Q: What is the target, and what is its site like?

A: It is UniProt Q58102, or possibly one domain of it, and the site spans helices, strands and loops. Every structure and effect discussed here comes from a computer model of the interface, with nothing measured.

Q: The target sequence is: LMDVHVLFSGGKDSSLSAVILKKLGYNPHLITINFGVIPSYKLAEETAKILGFKHKVITLDRKIVEKAADMIIEHKYPGPAIQYVHKTVLEILADEYSILADGTRRDDRVPKLSYSEIQSLEMRKNIQYITPLMGFGYKTLRHLASEFFILEEIKSGTKLSSDYEAEIRHILKERGESPEKYFPEHKQTRVVGLKKEI

The starting antibody Fv is: VH: EVQLVESGGGLVKPGGSLRLSCAASGFTFSDYYMSWVRQTPEKRLEWVAYISSSGSTIYFPDSVQGRFTISRDNAKNSLYLQMNSLRAEDTAVYYCAREPWYDSEYFDYWGQGTTVTVSS VL: DIVMTQTPLSLSVTPGQPASISCKSSQSLLHYEGKTYLNWYLQKPGQSPQLLIYEVSERFSGVPDRFSGSGSGTDFTLKISRVEAEDVGVYYCMQSIQWPYTFGGGTKVEIK

Where does it sit?

A: The model cannot place it reliably. It is the first template, meaning the best design so far. Numbering is sequential along each chain, and binder residues are marked VH or VL.

Q: Imagine the template with VH p.Asp31Glu, VH p.Ser52Thr and VL p.Glu58Asn. How would affinity compare?

A: Predicted affinity is comparably poor, so the template stays. Neither version settles into a pose that could explain why.

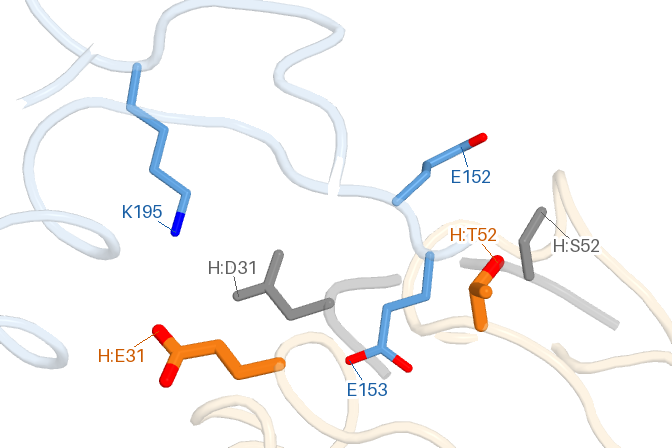
VH p.Ser52Thr and p.Asp31Glu, with old side chains gray, new ones orange, and target Glu152, Glu153 and Lys195 blue. Dashes in these pictures mark polar contacts in a single prediction; the text goes by what most predictions agree on, which may be fewer bonds.

Q: Would VH p.Tyr102Phe, VL p.Glu58Asn and VL p.Trp99Leu make a stronger or weaker candidate?

A: Neither; it is predicted to be just as poor. There is still no dependable pose, and the swaps are dropped.

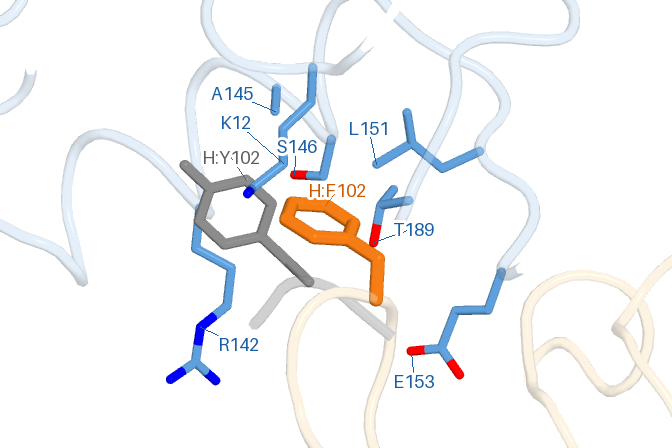
VH p.Tyr102Phe with target residues including Lys12, Arg142 and Leu151.

Q: Does VL p.Glu58Asn alone make a weaker binder?

A: A stronger one, in the prediction, and it becomes the template. A pose emerges, although VL Asn58, in CDR-L2, makes no consistent target contact. The swap removes a negative charge, but the contacts don't explain the gain. Its companions in the earlier steps apparently masked the benefit.

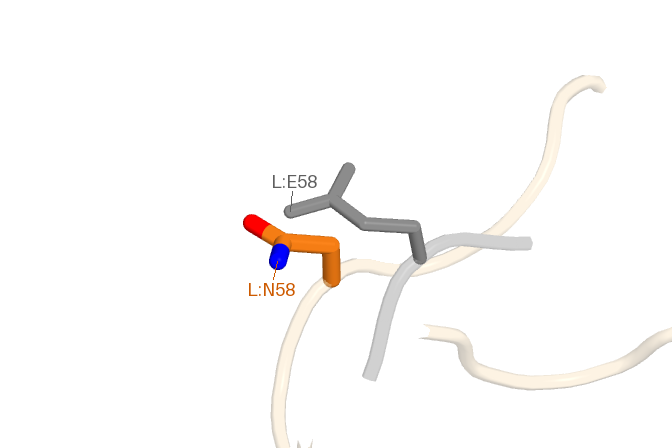
VL p.Glu58Asn, with no target residue close enough to draw.

Q: Are VH p.Ser104Asp and VL p.Trp99Phe together expected to enhance or reduce affinity?

A: They are expected to do neither, so the template stands. In CDR-H3, VH Asp104 keeps serine's hydrogen bond to target Tyr138, packs against it, and adds a salt bridge to target Arg142. In CDR-L3, the smaller VL Phe99 still meets target Lys187, loses target Lys155 and gains a backbone hydrogen bond with target Glu185. Gains and losses may cancel.

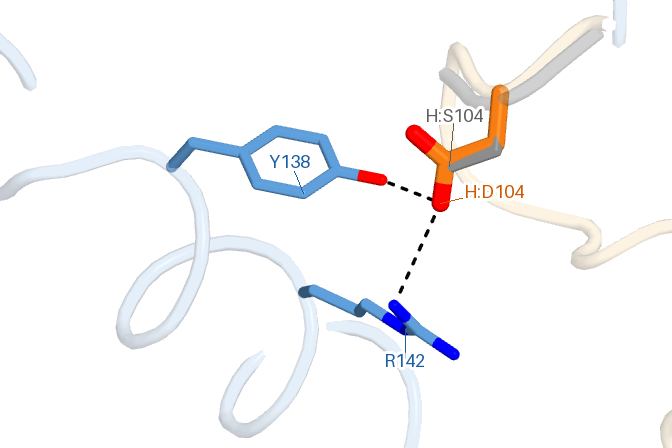
VH p.Ser104Asp with target Tyr138 and Arg142.

Q: Are VH p.Tyr102Val, VH p.Glu105Met and VL p.Gln98Lys tolerated without loss of affinity?

A: No, predicted affinity falls, the pose becomes uncertain, and they are dropped. In the template, VH Tyr102 lies against target Lys12, Tyr138, Leu141, Arg142 and Ala145 and hydrogen-bonds to target Asp13, a reach valine probably lacks. VH Glu105 hydrogen-bonds to target His186, a role that suits methionine poorly. VL Gln98 rests on target Glu185. No single swap can be blamed.

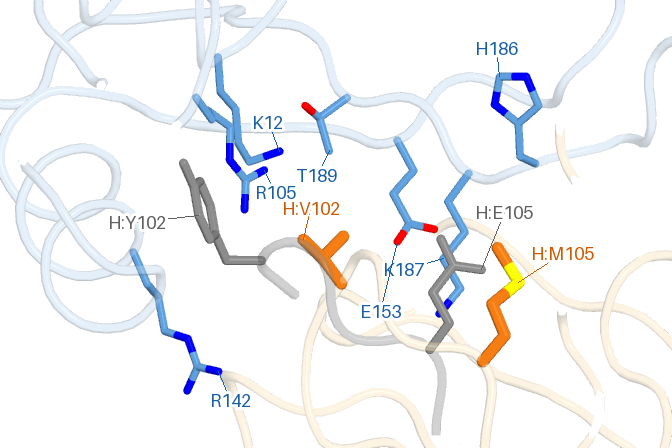
VH p.Tyr102Val and p.Glu105Met with target residues including Lys12, Arg142 and His186.

Q: Is binding preserved with VH p.Asp103Glu, VH p.Ser104Asp and VL p.Lys35Asn?

A: No, modelled binding is reduced, with no reliable placement, so the template remains. There, VH Asp103 forms salt bridges with target Lys12 and Arg105, VH Ser104 hydrogen-bonds to target Tyr138, and VL Lys35 has no regular partner. These contacts don't reveal which swap does the harm.

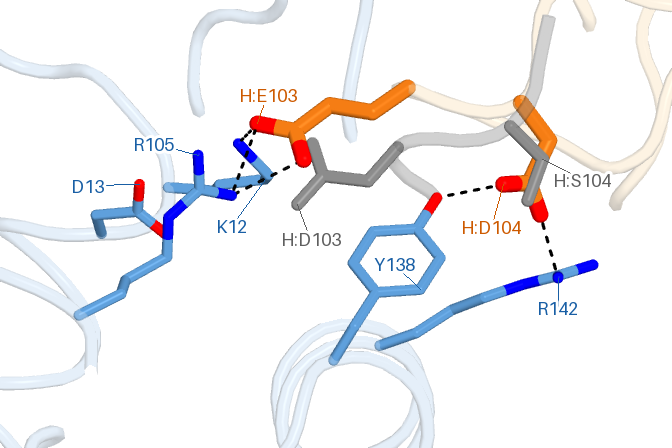
VH p.Asp103Glu and p.Ser104Asp with target Lys12, Asp13, Arg105, Tyr138 and Arg142.

Q: Suppose only VH p.Ser53Thr and VL p.Trp99Phe differ from the template. How would affinity compare?

A: Predicted affinity is lower, the pose is unresolved, and neither is kept. VH Ser53, in CDR-H2, only grazes target Leu151, while VL Trp99 lies against target Lys155 and Lys187. Shrinking that ring may cost packing that VH Asp104 offset earlier, but neither swap is isolated.

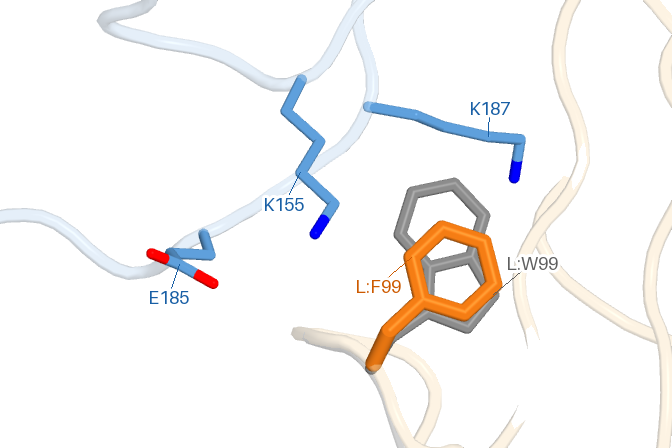
VL p.Trp99Phe with target Lys155, Glu185 and Lys187.

Q: Would VH p.Asp31Glu, p.Ser52Thr and p.Ser104Asp give a stronger or weaker candidate?

A: Stronger, the model suggests, and all three enter the template. VH Asp104 again adds a salt bridge to target Arg142 while keeping the hydrogen bond to target Tyr138. VH Thr52 gains packing on target Glu153, and VH Glu31, in CDR-H1, loses aspartate's bridge to target Lys195. VH Trp101 and Tyr102 also rearrange. The new charge pair plausibly helps, though the credit belongs to the combination.

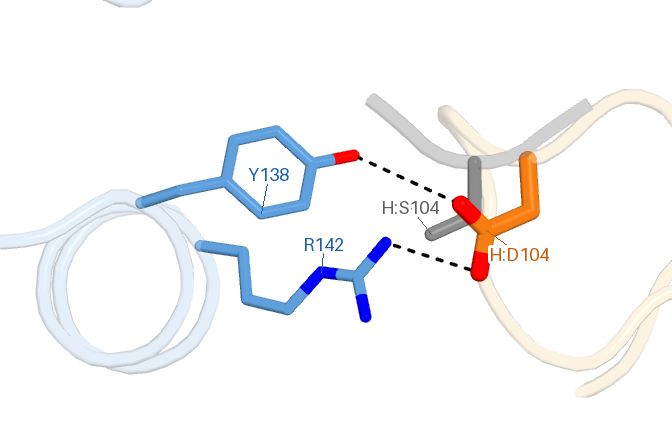
VH p.Ser104Asp beside target Tyr138 and Arg142.

Q: Do VH p.Glu99Asp, p.Trp101Asp, p.Tyr102Gln and p.Asp103Glu weaken the binder?

A: Yes, it is predicted to be far weaker, with no trustworthy pose, and is discarded. In the template, VH Glu99 pairs with target Lys187 and VH Asp103 with target Arg142. VH Trp101 covers target Arg142 and His143, and VH Tyr102 meets target Lys12, Arg142, Leu151 and Thr189. Replacing both rings with smaller polar groups probably strips much of CDR-H3's packing, though the altered acids may contribute.

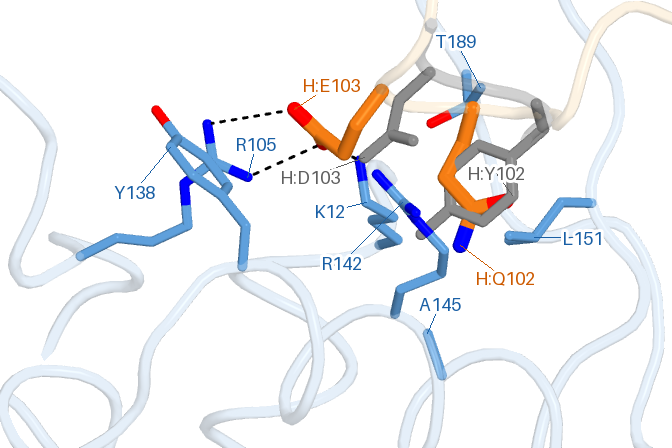
VH p.Tyr102Gln and p.Asp103Glu with target residues including Lys12, Arg142 and Leu151.

Q: Should VH p.Glu31Asp, p.Thr52Ser and p.Asp103Glu enhance or reduce affinity?

A: Neither is expected, and the template holds. The longer VH Glu103 trades a bridge to target Arg142 and a hydrogen bond to target Tyr138 for bridges to target Lys12 and Arg105, but approaches the negative target Asp13. VH Ser52 only brushes target Glu153, and VH residue 31 stays unengaged. The exchange seems about even.

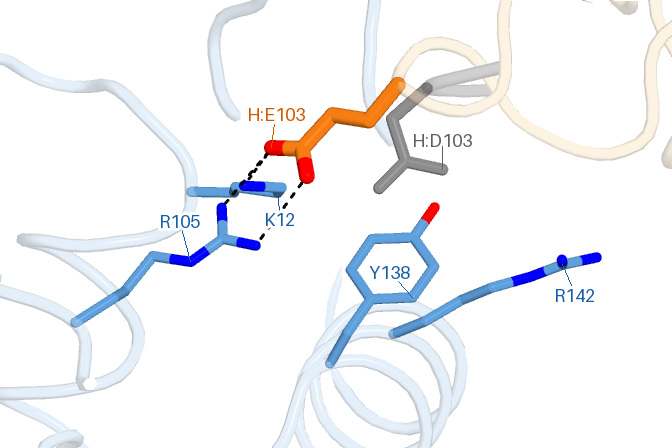
VH p.Asp103Glu with target Lys12, Arg105, Tyr138 and Arg142.

Q: Are VH p.Glu31Asp, p.Thr52Ser, p.Ser53Thr, p.Tyr102Leu and p.Asp103Glu tolerated together?

A: Yes, predicted affinity even improves, making this the template. VH Leu102 gives up target Lys12 and Arg142 but keeps the packing on target Leu151 and Thr189 and the backbone hydrogen bond to target Lys187. VH Glu103 again bridges to target Lys12 and Arg105, while VH residues 31, 52 and 53 make no lasting contact.

Only VH Thr53 and Leu102 distinguish this from the previous step. Leucine may fit the nonpolar patch while leaving its neighbours room, but a contribution from threonine cannot be excluded.

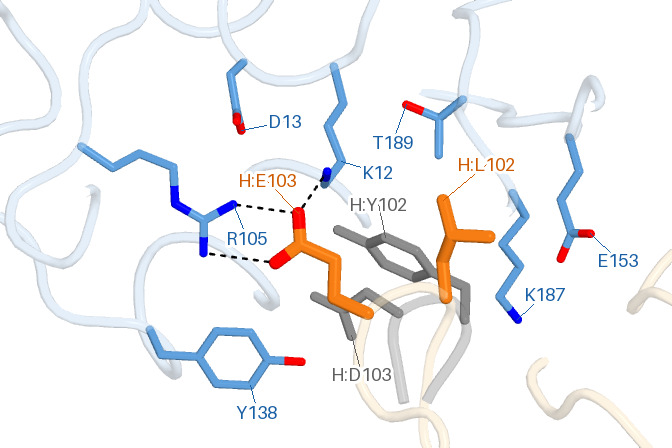
VH p.Tyr102Leu and p.Asp103Glu with target residues including Lys12, Arg105, Lys187 and Thr189.

Q: Is binding preserved with VL p.Lys35Arg?

A: Yes, essentially unchanged in the prediction, so the template keeps lysine. Arginine retains the charge at this CDR-L1 position and just reaches target Tyr138. Target Glu153 switches from VH Tyr50 and Thr57 to VH Tyr33 and Ser52, with no evident net benefit.

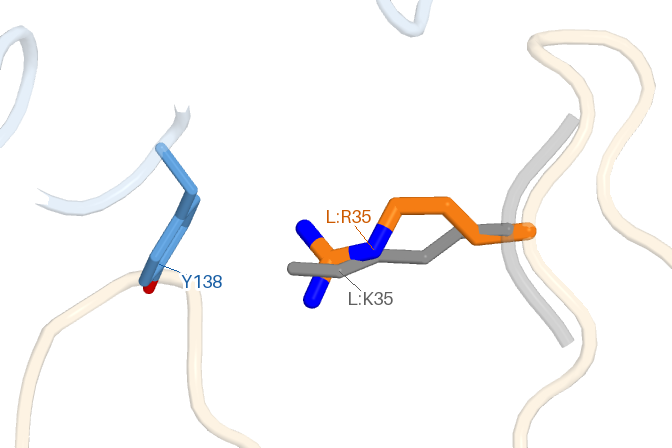
VL p.Lys35Arg with target Tyr138.

Q: Picture the template with VH p.Asp104Glu and VL p.Gln27Lys. How would affinity compare?

A: Computed affinity is comparable, and neither is carried forward. VH Glu104 keeps aspartate's links to target Tyr138 and Arg142, suggesting that charge matters more than length here. VL Lys27 skims target Glu180 and Lys181, where glutamine has no stable contact.

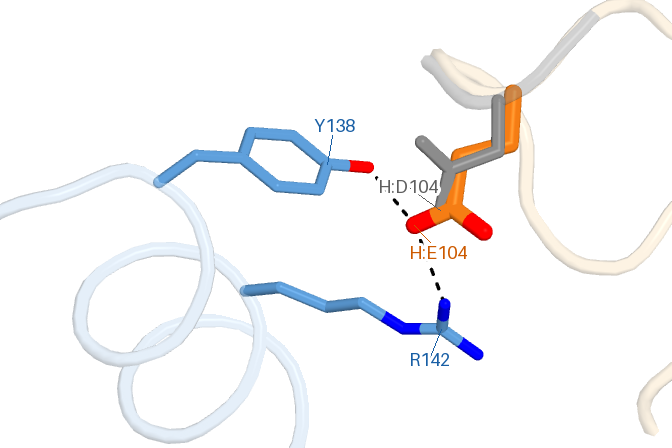
VH p.Asp104Glu with target Tyr138 and Arg142.

Q: Would VH p.Tyr33Arg with VL p.Tyr37His be stronger or weaker?

A: It seems equivalent in the model, so the template stays. In CDR-H1, VH Arg33 turns a glancing contact with target Glu153 into a salt bridge, but sits near the positive target Lys187. VL His37 loses tyrosine's hydrogen bond and most of its packing with target His186. These effects may balance.

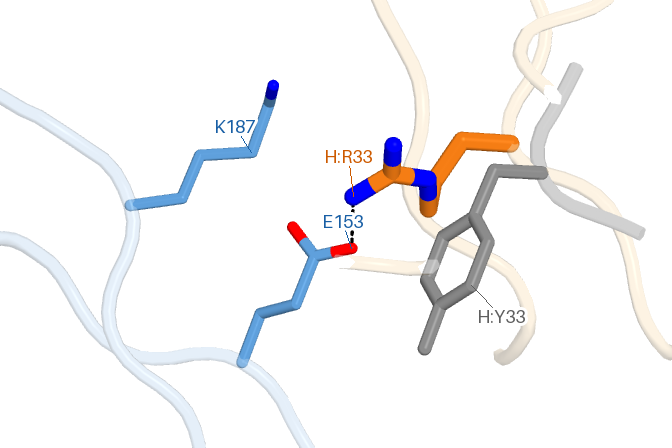
VH p.Tyr33Arg with target Glu153 and Lys187.

Q: Which design is best overall?

A: The one carrying VH p.Ser53Thr, p.Tyr102Leu, p.Asp103Glu and p.Ser104Asp, plus VL p.Glu58Asn. It is predicted to bind far better than the start, with moderate confidence in its interface.

Its sequence is: VH: EVQLVESGGGLVKPGGSLRLSCAASGFTFSDYYMSWVRQTPEKRLEWVAYISTSGSTIYFPDSVQGRFTISRDNAKNSLYLQMNSLRAEDTAVYYCAREPWLEDEYFDYWGQGTTVTVSS VL: DIVMTQTPLSLSVTPGQPASISCKSSQSLLHYEGKTYLNWYLQKPGQSPQLLIYEVSNRFSGVPDRFSGSGSGTDFTLKISRVEAEDVGVYYCMQSIQWPYTFGGGTKVEIK

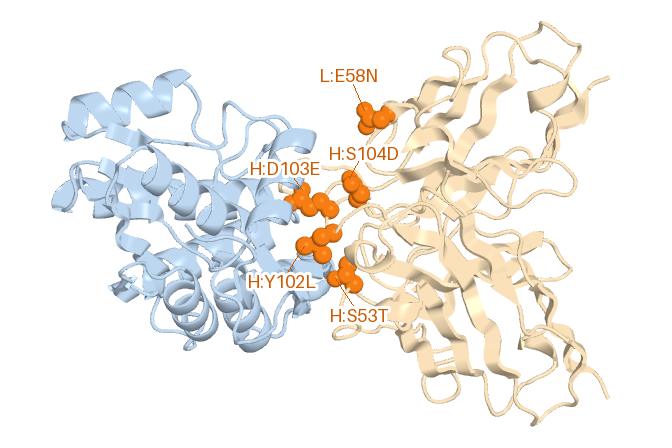
The final complex, with the target pale blue, the binder pale orange and side chains that differ from the start as orange spheres.

Q: What does this target want from a binder?

A: The predictions favor a CDR-H3 with a bulky hydrophobic centre flanked by acids. VH Trp101 packs against target Lys12, Tyr138, Arg142, Ala145 and Leu151, and VH Leu102 against target Leu151 and Thr189. VH Glu99 pairs with target Lys187, VH Glu103 with target Lys12 and Arg105, and either acid at VH 104 with target Arg142. VH Glu105 hydrogen-bonds to target His186.

Tyrosines support that loop: VH Tyr50 at target Glu153 and Lys187, VL Tyr37 at target His186, and VL Tyr32 against target Tyr77, Pro78, Ile82 and Phe183. Asparagine is favored over glutamate at VL 58, for reasons the contacts leave open.

The predictions disfavor combinations that put small or polar replacements at VH 101 and 102, and give no reason to shrink VL Trp99. An added salt bridge need not help when it comes with a nearby like charge or lost contacts elsewhere.